# Designing a Minibinder Against a DNA Ligase BRCT Domain

A leucine juts from a helix of the target, the BRCT domain of DNA ligase from Syntrophomonas wolfei subsp. wolfei, offering a greasy foothold among acidic neighbours. An 81-residue minibinder was modelled against this surface, meeting it with its first and third helices.

Target sequence: AGEQLLQGKTFVLTGTLPSLTRQQASEMIESRGGKVSSSVSKKTSYVVAGDDPGSKLDKALQLELTILDEAGFLNLLGLS

Starting binder: QQNLTPQQRAAQRLDRRNTRRAIRLMFRVAKGIRERVPRRQLQRLIRRFLQFVQNNLQDRQMKRILRRVLPRNIRSVRAQQ

Backbone model:
């Protein structure tokens, strides 16, 4: 039920999140049925951007994807 | 890119910094939606974002992109409520 909240959603993580490591964020996504990809594409559902995001943010902007900060990510999961 | 002058590289770096600032302003709009701030306050946050993009970015394509990204992010926040 709630553990499949992110079914069918693909995430890309870029930059350094204020409180979560990449591994922690990935586990939170995957435990809820989501997927984490290393590359940004048109199939990407969300890009979660931390500090000093690299070229992945640029591509996310070019593809006009939904971009979240850590607070937005936590809100998406119902944790804030 | 490989042929950028120092002046062109400096302008590119300023635009990239200002793009990150614009995205932070977008996140303030998202926060206002999540916290259900009064409509006038939300409108001021949106106006601040749009004016910053218009006034501080030089790249016309990036201006258009950021203006389109804001509504998409707003829809994402509202779908959770």
């Amino acid at each position: 039920a709630g553990e499949q909240l992110l079914q069918g959603k693909t995430f890309v993580l870029t930059g350094t999140l204020p409180s979560l490591t990449r591994q922690q964020a990935s586990e939170m996504i995957e435990s809820r049925g989501g997927k984490v990809s290393s590359s940004v594409s048109k199939k990407t559902s969300y890009v979660v951007a931390g500090d000093d995001p690299g070229s992945k943010l640029d591509k996310a902007l070019q593809l006009e994807l939904t971009i979240l900060d850590e607070a937005g990510f936590l809100n998406l999961l119902g944790l804030s | 890119q490989q042929n950028l002058t120092p002046q062109q590289r400096a302008a590119q770096r300023l635009d990239r910094r200002n793009t990150r600032r614009a995205i932070r302003l977008m996140f303030r709009v998202a926060k206002g939606i999540r916290e259900r701030v009064p409509r006038r306050q939300l409108q001021r946050l949106i106006r601040r974002f749009l004016q910053f993009v218009q006034n501080n970015l030089q790249d016309r394509q990036m201006k258009r992109i950021l203006r389109r990204v804001l509504p998409r992010n707003i829809r994402s926040v509202r779908a959770q409520q």

All structures and binding effects described here were predicted by computation, and none was measured. Each mutant was made from the current lead, the best design up to that point, and judged against it. Substitutions always refer to the binder.

At the start, binder helix 1 placed R20 against target P53, F27 across target I67, L68 and D69, and R34 against target N75. From binder helix 3, M62 and I65 rested on target L61, while R68, V69, R72 and N73 followed the target segment from E64 to I67. Binder Q80 reached target N75 and L76.

## 1. R34Q and I65V

With R34Q and I65V, the binder was expected to bind far less tightly. Glutamine 34 in helix 1 still lay against target N75, and valine 65 in helix 3 still met target L61, so the contacts did not explain the drop. Losing a positive charge near an acidic surface may have mattered, as may covering the leucine with a smaller side chain.

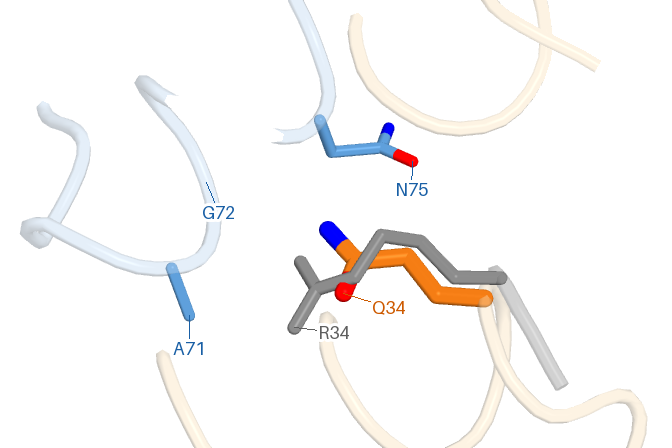
R34Q, with the old side chain in gray, the new one in orange, and target A71, G72 and N75 in blue. Here and below, any dashes link polar atoms that lie close in one sampled model; some don't hold up in repeat predictions, and the text doesn't count them.

## 2. R16D and N73E

In the R16D and N73E mutant, the binder's predicted hold on the target was much weaker. In helix 1, R16 had only grazed target D58, and aspartate found no lasting partner. In helix 3, glutamate 73 kept the hydrogen bond to the backbone of target I67, but leaned on that residue instead of target T66. Both substitutions made the binder more negative, so repulsion from the acidic site was a plausible cause.

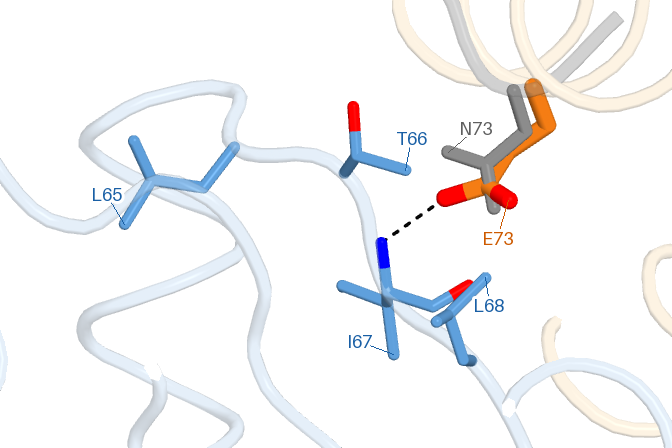
N73E beside target L65, T66, I67 and L68.

## 3. F27A and Q80L

Between the current lead and the mutant carrying F27A and Q80L, the better predicted binder was the lead, by a wide margin. The mutant could not be placed reliably on the target, leaving its contacts unknown. Alanine lacked the ring that had covered target I67, L68 and D69, and leucine replaced a glutamine that had hydrogen-bonded to the backbone of target L76. Either change could have been responsible.

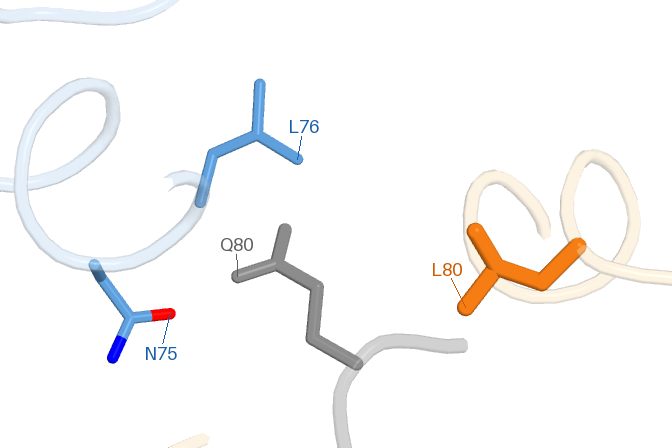
Q80L, superimposed on the earlier design's pose, with target N75 and L76.

## 4. R34W and R68K

Consider R34W with R68K, a pair that badly hurt predicted binding. Binder R34 had touched target N75, and binder R68 had formed a salt bridge with target E64. No trustworthy arrangement emerged for the mutant. Tryptophan removed a charge and added a rigid ring, while lysine kept its charge but offered less reach and fewer hydrogen-bonding options than arginine. Their effects could not be separated.

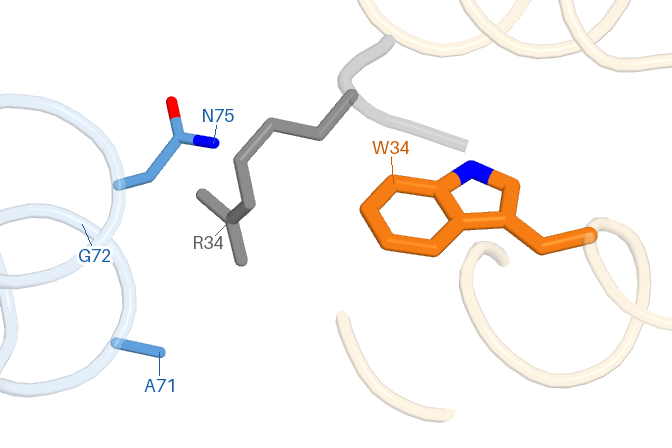
R34W, overlaid on the earlier design's pose, near target A71, G72 and N75.

## 5. R20V and Q80R

With R20V and Q80R, binding was expected to be far looser, and the binder's position became uncertain. Valine was perhaps too short to reach target P53 as R20 had from helix 1. Near the end of helix 3, arginine may have fitted poorly where glutamine had nestled against target N75 and L76. Net charge was unchanged, which suggested that the placement of side chains mattered as well.

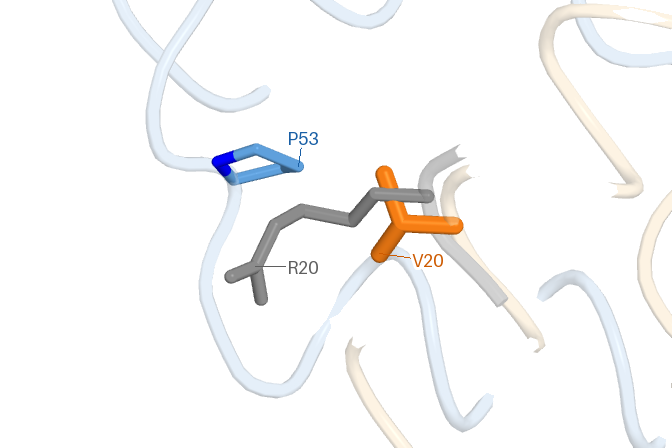
R20V, set onto the earlier design's pose, next to target P53.

## 6. R34D and Q80Y

In the R34D and Q80Y mutant, the computed grip on the target was much weaker, and no dependable complex was found. Both original side chains had contacted target N75, from different binder helices. Aspartate reversed the charge at position 34, possibly an unwelcome change on this acidic face, while tyrosine put a bulky ring where a slender amide had been.

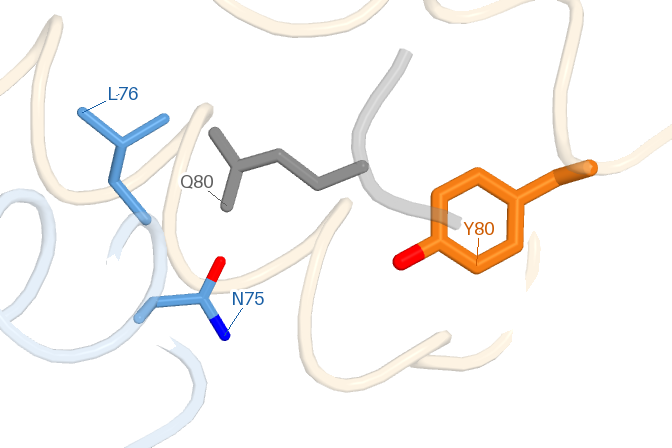
Q80Y, superimposed on the earlier design's pose, with target N75 and L76.

## 7. R20V and L66M

Of the current lead and the mutant with R20V and L66M, the lead was predicted to bind far better. Binder R20 had rested on target P53, whereas L66 in helix 3 had merely brushed target L61. The mutant's placement was unresolved. This second setback involving R20V cast suspicion on the valine, a residue that also tends to suit helices poorly, but it was never tested alone.

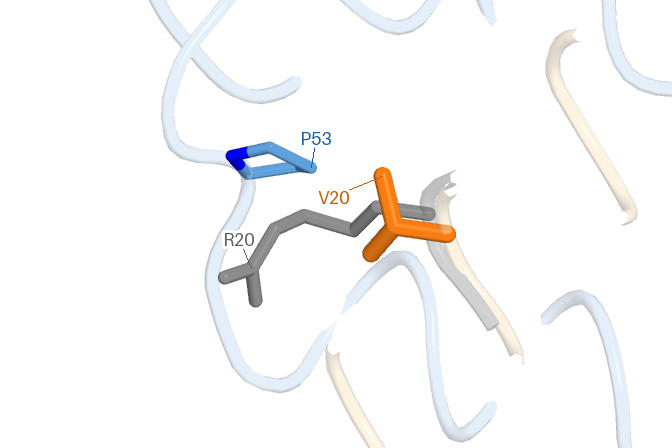
R20V from this mutant, overlaid on the earlier design's pose, beside target P53.

## 8. F27K and R72S

Next came F27K with R72S, which sharply reduced predicted binding and left no credible docked structure. Lysine brought a charge to the position facing the nonpolar I67 and L68 of the target, where burying it would probably be costly. In helix 3, R72 had hydrogen-bonded to the backbone of target E64 and lain along target L65 and T66, a span serine was unlikely to cover.

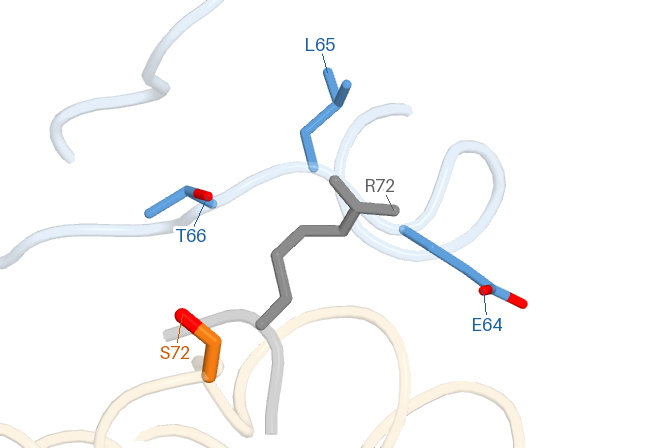
R72S, set onto the earlier design's pose, with target E64, L65 and T66.

## 9. F27N and L66W

With F27N and L66W, the binder was expected to attach much less firmly. Its new contacts could not be established. Small, polar asparagine seemed a poor substitute for a ring spread over target I67, L68 and D69. Tryptophan may also have crowded binder position 66, since leucine's faint contact with target L61 did not guarantee spare room.

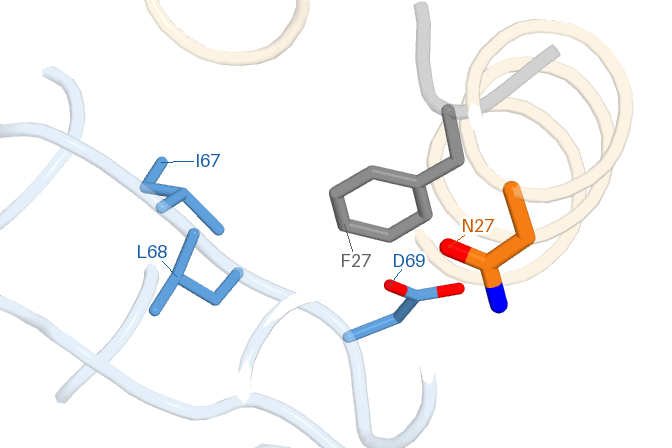
F27N with target I67, L68 and D69.

## 10. R34M and R68L

In the R34M and R68L mutant, the modelled hold was far weaker, with no reliable binding geometry. Methionine and leucine could in principle mimic the arginines' hydrocarbon stems against target N75 and E64. Neither carried a charge, however, and leucine could not form the salt bridge to target E64. The result hinted that at least one of these arginines supplied more than packing.

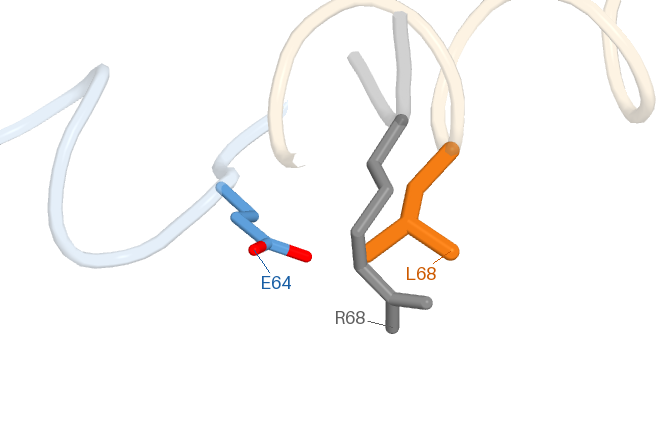
R68L, superimposed on the earlier design's pose, facing target E64.

## 11. M62R and L66V

Set against the mutant with M62R and L66V, the current lead was by far the better predicted binder. Both helix 3 positions had faced target L61, methionine closely and leucine marginally, and the mutant could not be docked with confidence. A charged group at one position and a shorter branch at the other plausibly spoiled the nonpolar surroundings of that target leucine.

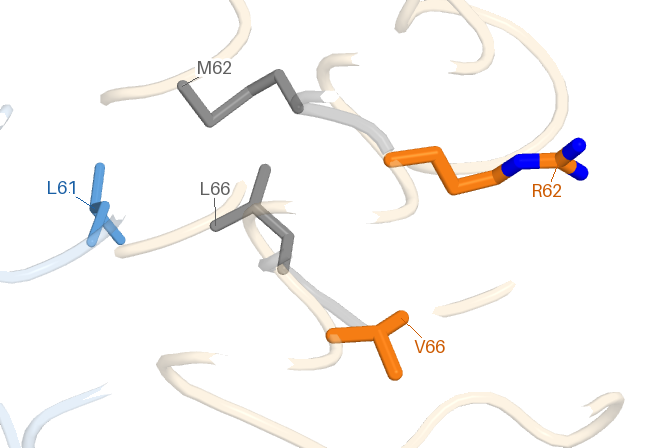
M62R and L66V, overlaid on the earlier design's pose, around target L61.

## 12. F27L and Q80D

Now take F27L with Q80D, which greatly harmed predicted binding. Leucine 27 retained contact with target L68 but gave up target I67 and D69. Aspartate 80 lost both the packing and the hydrogen bond at target L76, and only skimmed target N75.

Elsewhere, binder R34 gained a salt bridge to target D69 and binder L66 settled onto target L61, while binder R68 stopped packing against target E64. The gains evidently fell short. Even a hydrophobic replacement covered less than F27 had, although Q80D may have shared the blame.

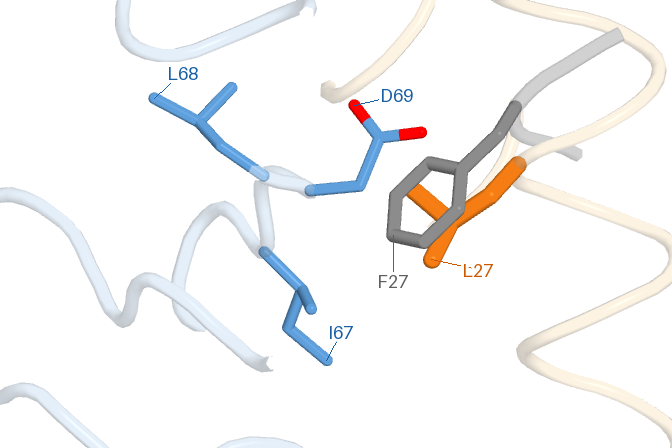
F27L against target I67, L68 and D69.

## 13. I23M and S76A

With I23M and S76A, the binder was expected to bind far more tightly. In helix 1, I23 had scarcely reached target L61, but the longer, flexible methionine lay against both L61 and I67 of the target. In helix 3, serine's slight contacts with target Y46 and T66 disappeared with alanine.

Binder R20 also gained a hydrogen bond to the backbone of target G54, packing with target L57 and a salt bridge to target D58. Binder R68 and V69 ceased packing against target E64. Better seating of helix 1 was a likely explanation, though alanine's preference for helices could also have contributed. Both substitutions were carried forward, and this mutant became the current lead.

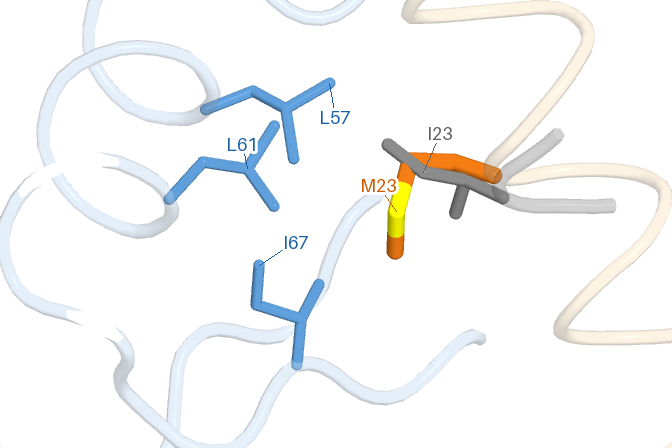
I23M among target L57, L61 and I67.

## 14. M23V and A76Y

In the M23V and A76Y mutant, the binder's predicted hold was stronger. Valine 23 kept contact with target L61 and exchanged target I67 for target L57. Where alanine 76 had made no persistent contact, tyrosine rested on target Y46, T66 and L68. Binder Q80 lost a hydrogen bond it had been making to target N75.

The ring probably helped by covering surface that serine and alanine had left largely open, but its share could not be separated from the valine's. The mutant took over as the current lead with both substitutions.

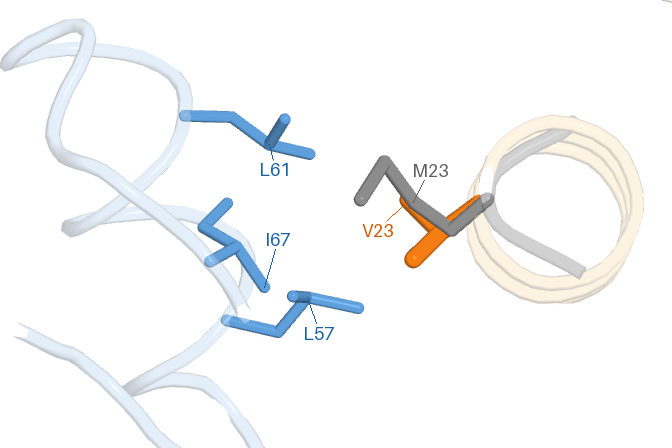
M23V among target L57, L61 and I67.

## 15. R16Q and R68V

Between the current lead and the mutant bearing R16Q and R68V, the predictions strongly preferred the lead. There, binder R16 and R68 formed salt bridges with target D58 and E64, respectively. Glutamine still touched and hydrogen-bonded to the aspartate, and valine touched the glutamate, but neither offered an opposing charge.

The binder also shifted. Its R64 met target L61, its R67 paired with target E64 and its R72 met target T66, while its V23 left target L61 and its R34 left target A71 and N75. The original salt bridges may therefore have helped keep the helices in register.

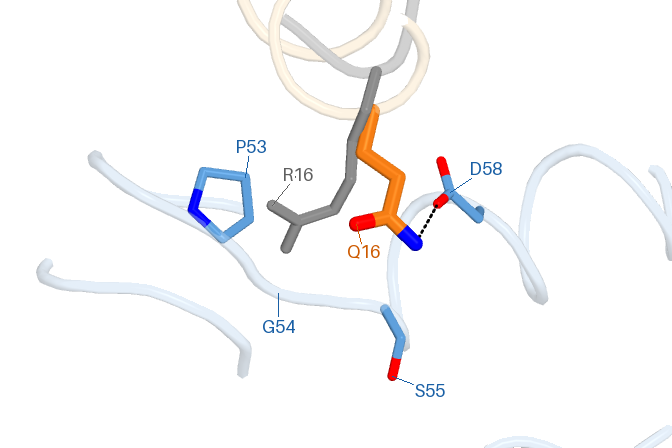
R16Q near target P53, G54, S55 and D58.

## 16. R34A and Q80Y

Consider R34A with Q80Y, which severely weakened predicted binding. Binder R34 had lain against target A71 and N75, and alanine held on to neither. Binder Q80 by now only grazed target N75 and L76, whereas tyrosine 80 packed against target L76, as did binder Y76. The added aromatic contacts may have been too little to offset losing the arginine, although Q80Y itself could have been harmful.

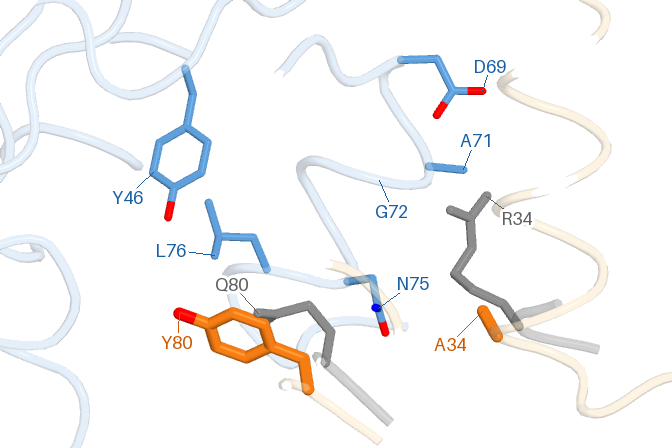
R34A and Q80Y with target Y46, D69, A71, G72, N75 and L76.

## The resulting design

The best design was mutant 14, which differed from the start by I23V and S76Y and was predicted to bind far better than it.

Final binder: QQNLTPQQRAAQRLDRRNTRRAVRLMFRVAKGIRERVPRRQLQRLIRRFLQFVQNNLQDRQMKRILRRVLPRNIRYVRAQQ

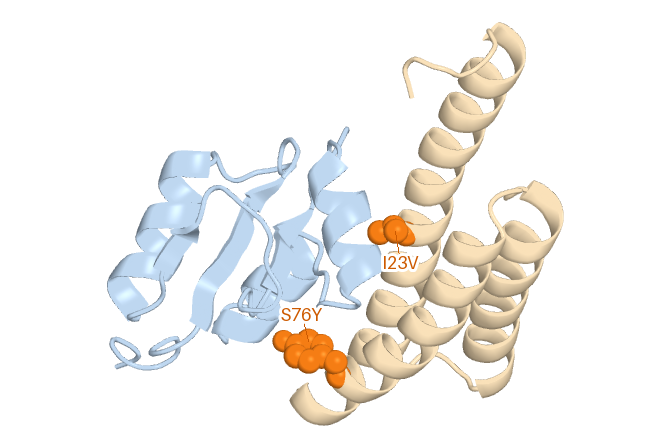
The whole final complex, with the target in pale blue, the binder in pale orange and the side chains that differ from the start as orange spheres.

## What this target wants from a binder

The predictions favored a nonpolar centre, with binder V23, M62, I65, L66 and V69 surrounding target L61, and binder V23 and R20 covering target L57. Methionine and valine at position 23 each appeared in an improved design. Two aromatic rings extended the centre: binder F27 over target I67, L68 and D69, and binder Y76 over target Y46, T66 and L68.

At the rim, the predictions favored long, positively charged side chains. Binder R16 paired with target D58, binder R68 and R72 paired with target E64, and binder R34 lay along target A71 and N75.

Because substitutions always came in pairs, advice on any single position remains an inference. Within that limit, the predictions argued against replacing the rim arginines, adding acidic residues to the interface, giving up the ring at position 27, or putting charges in the nonpolar centre. No mutant replacing binder Q80 fared well either, despite its faint contacts in the final design.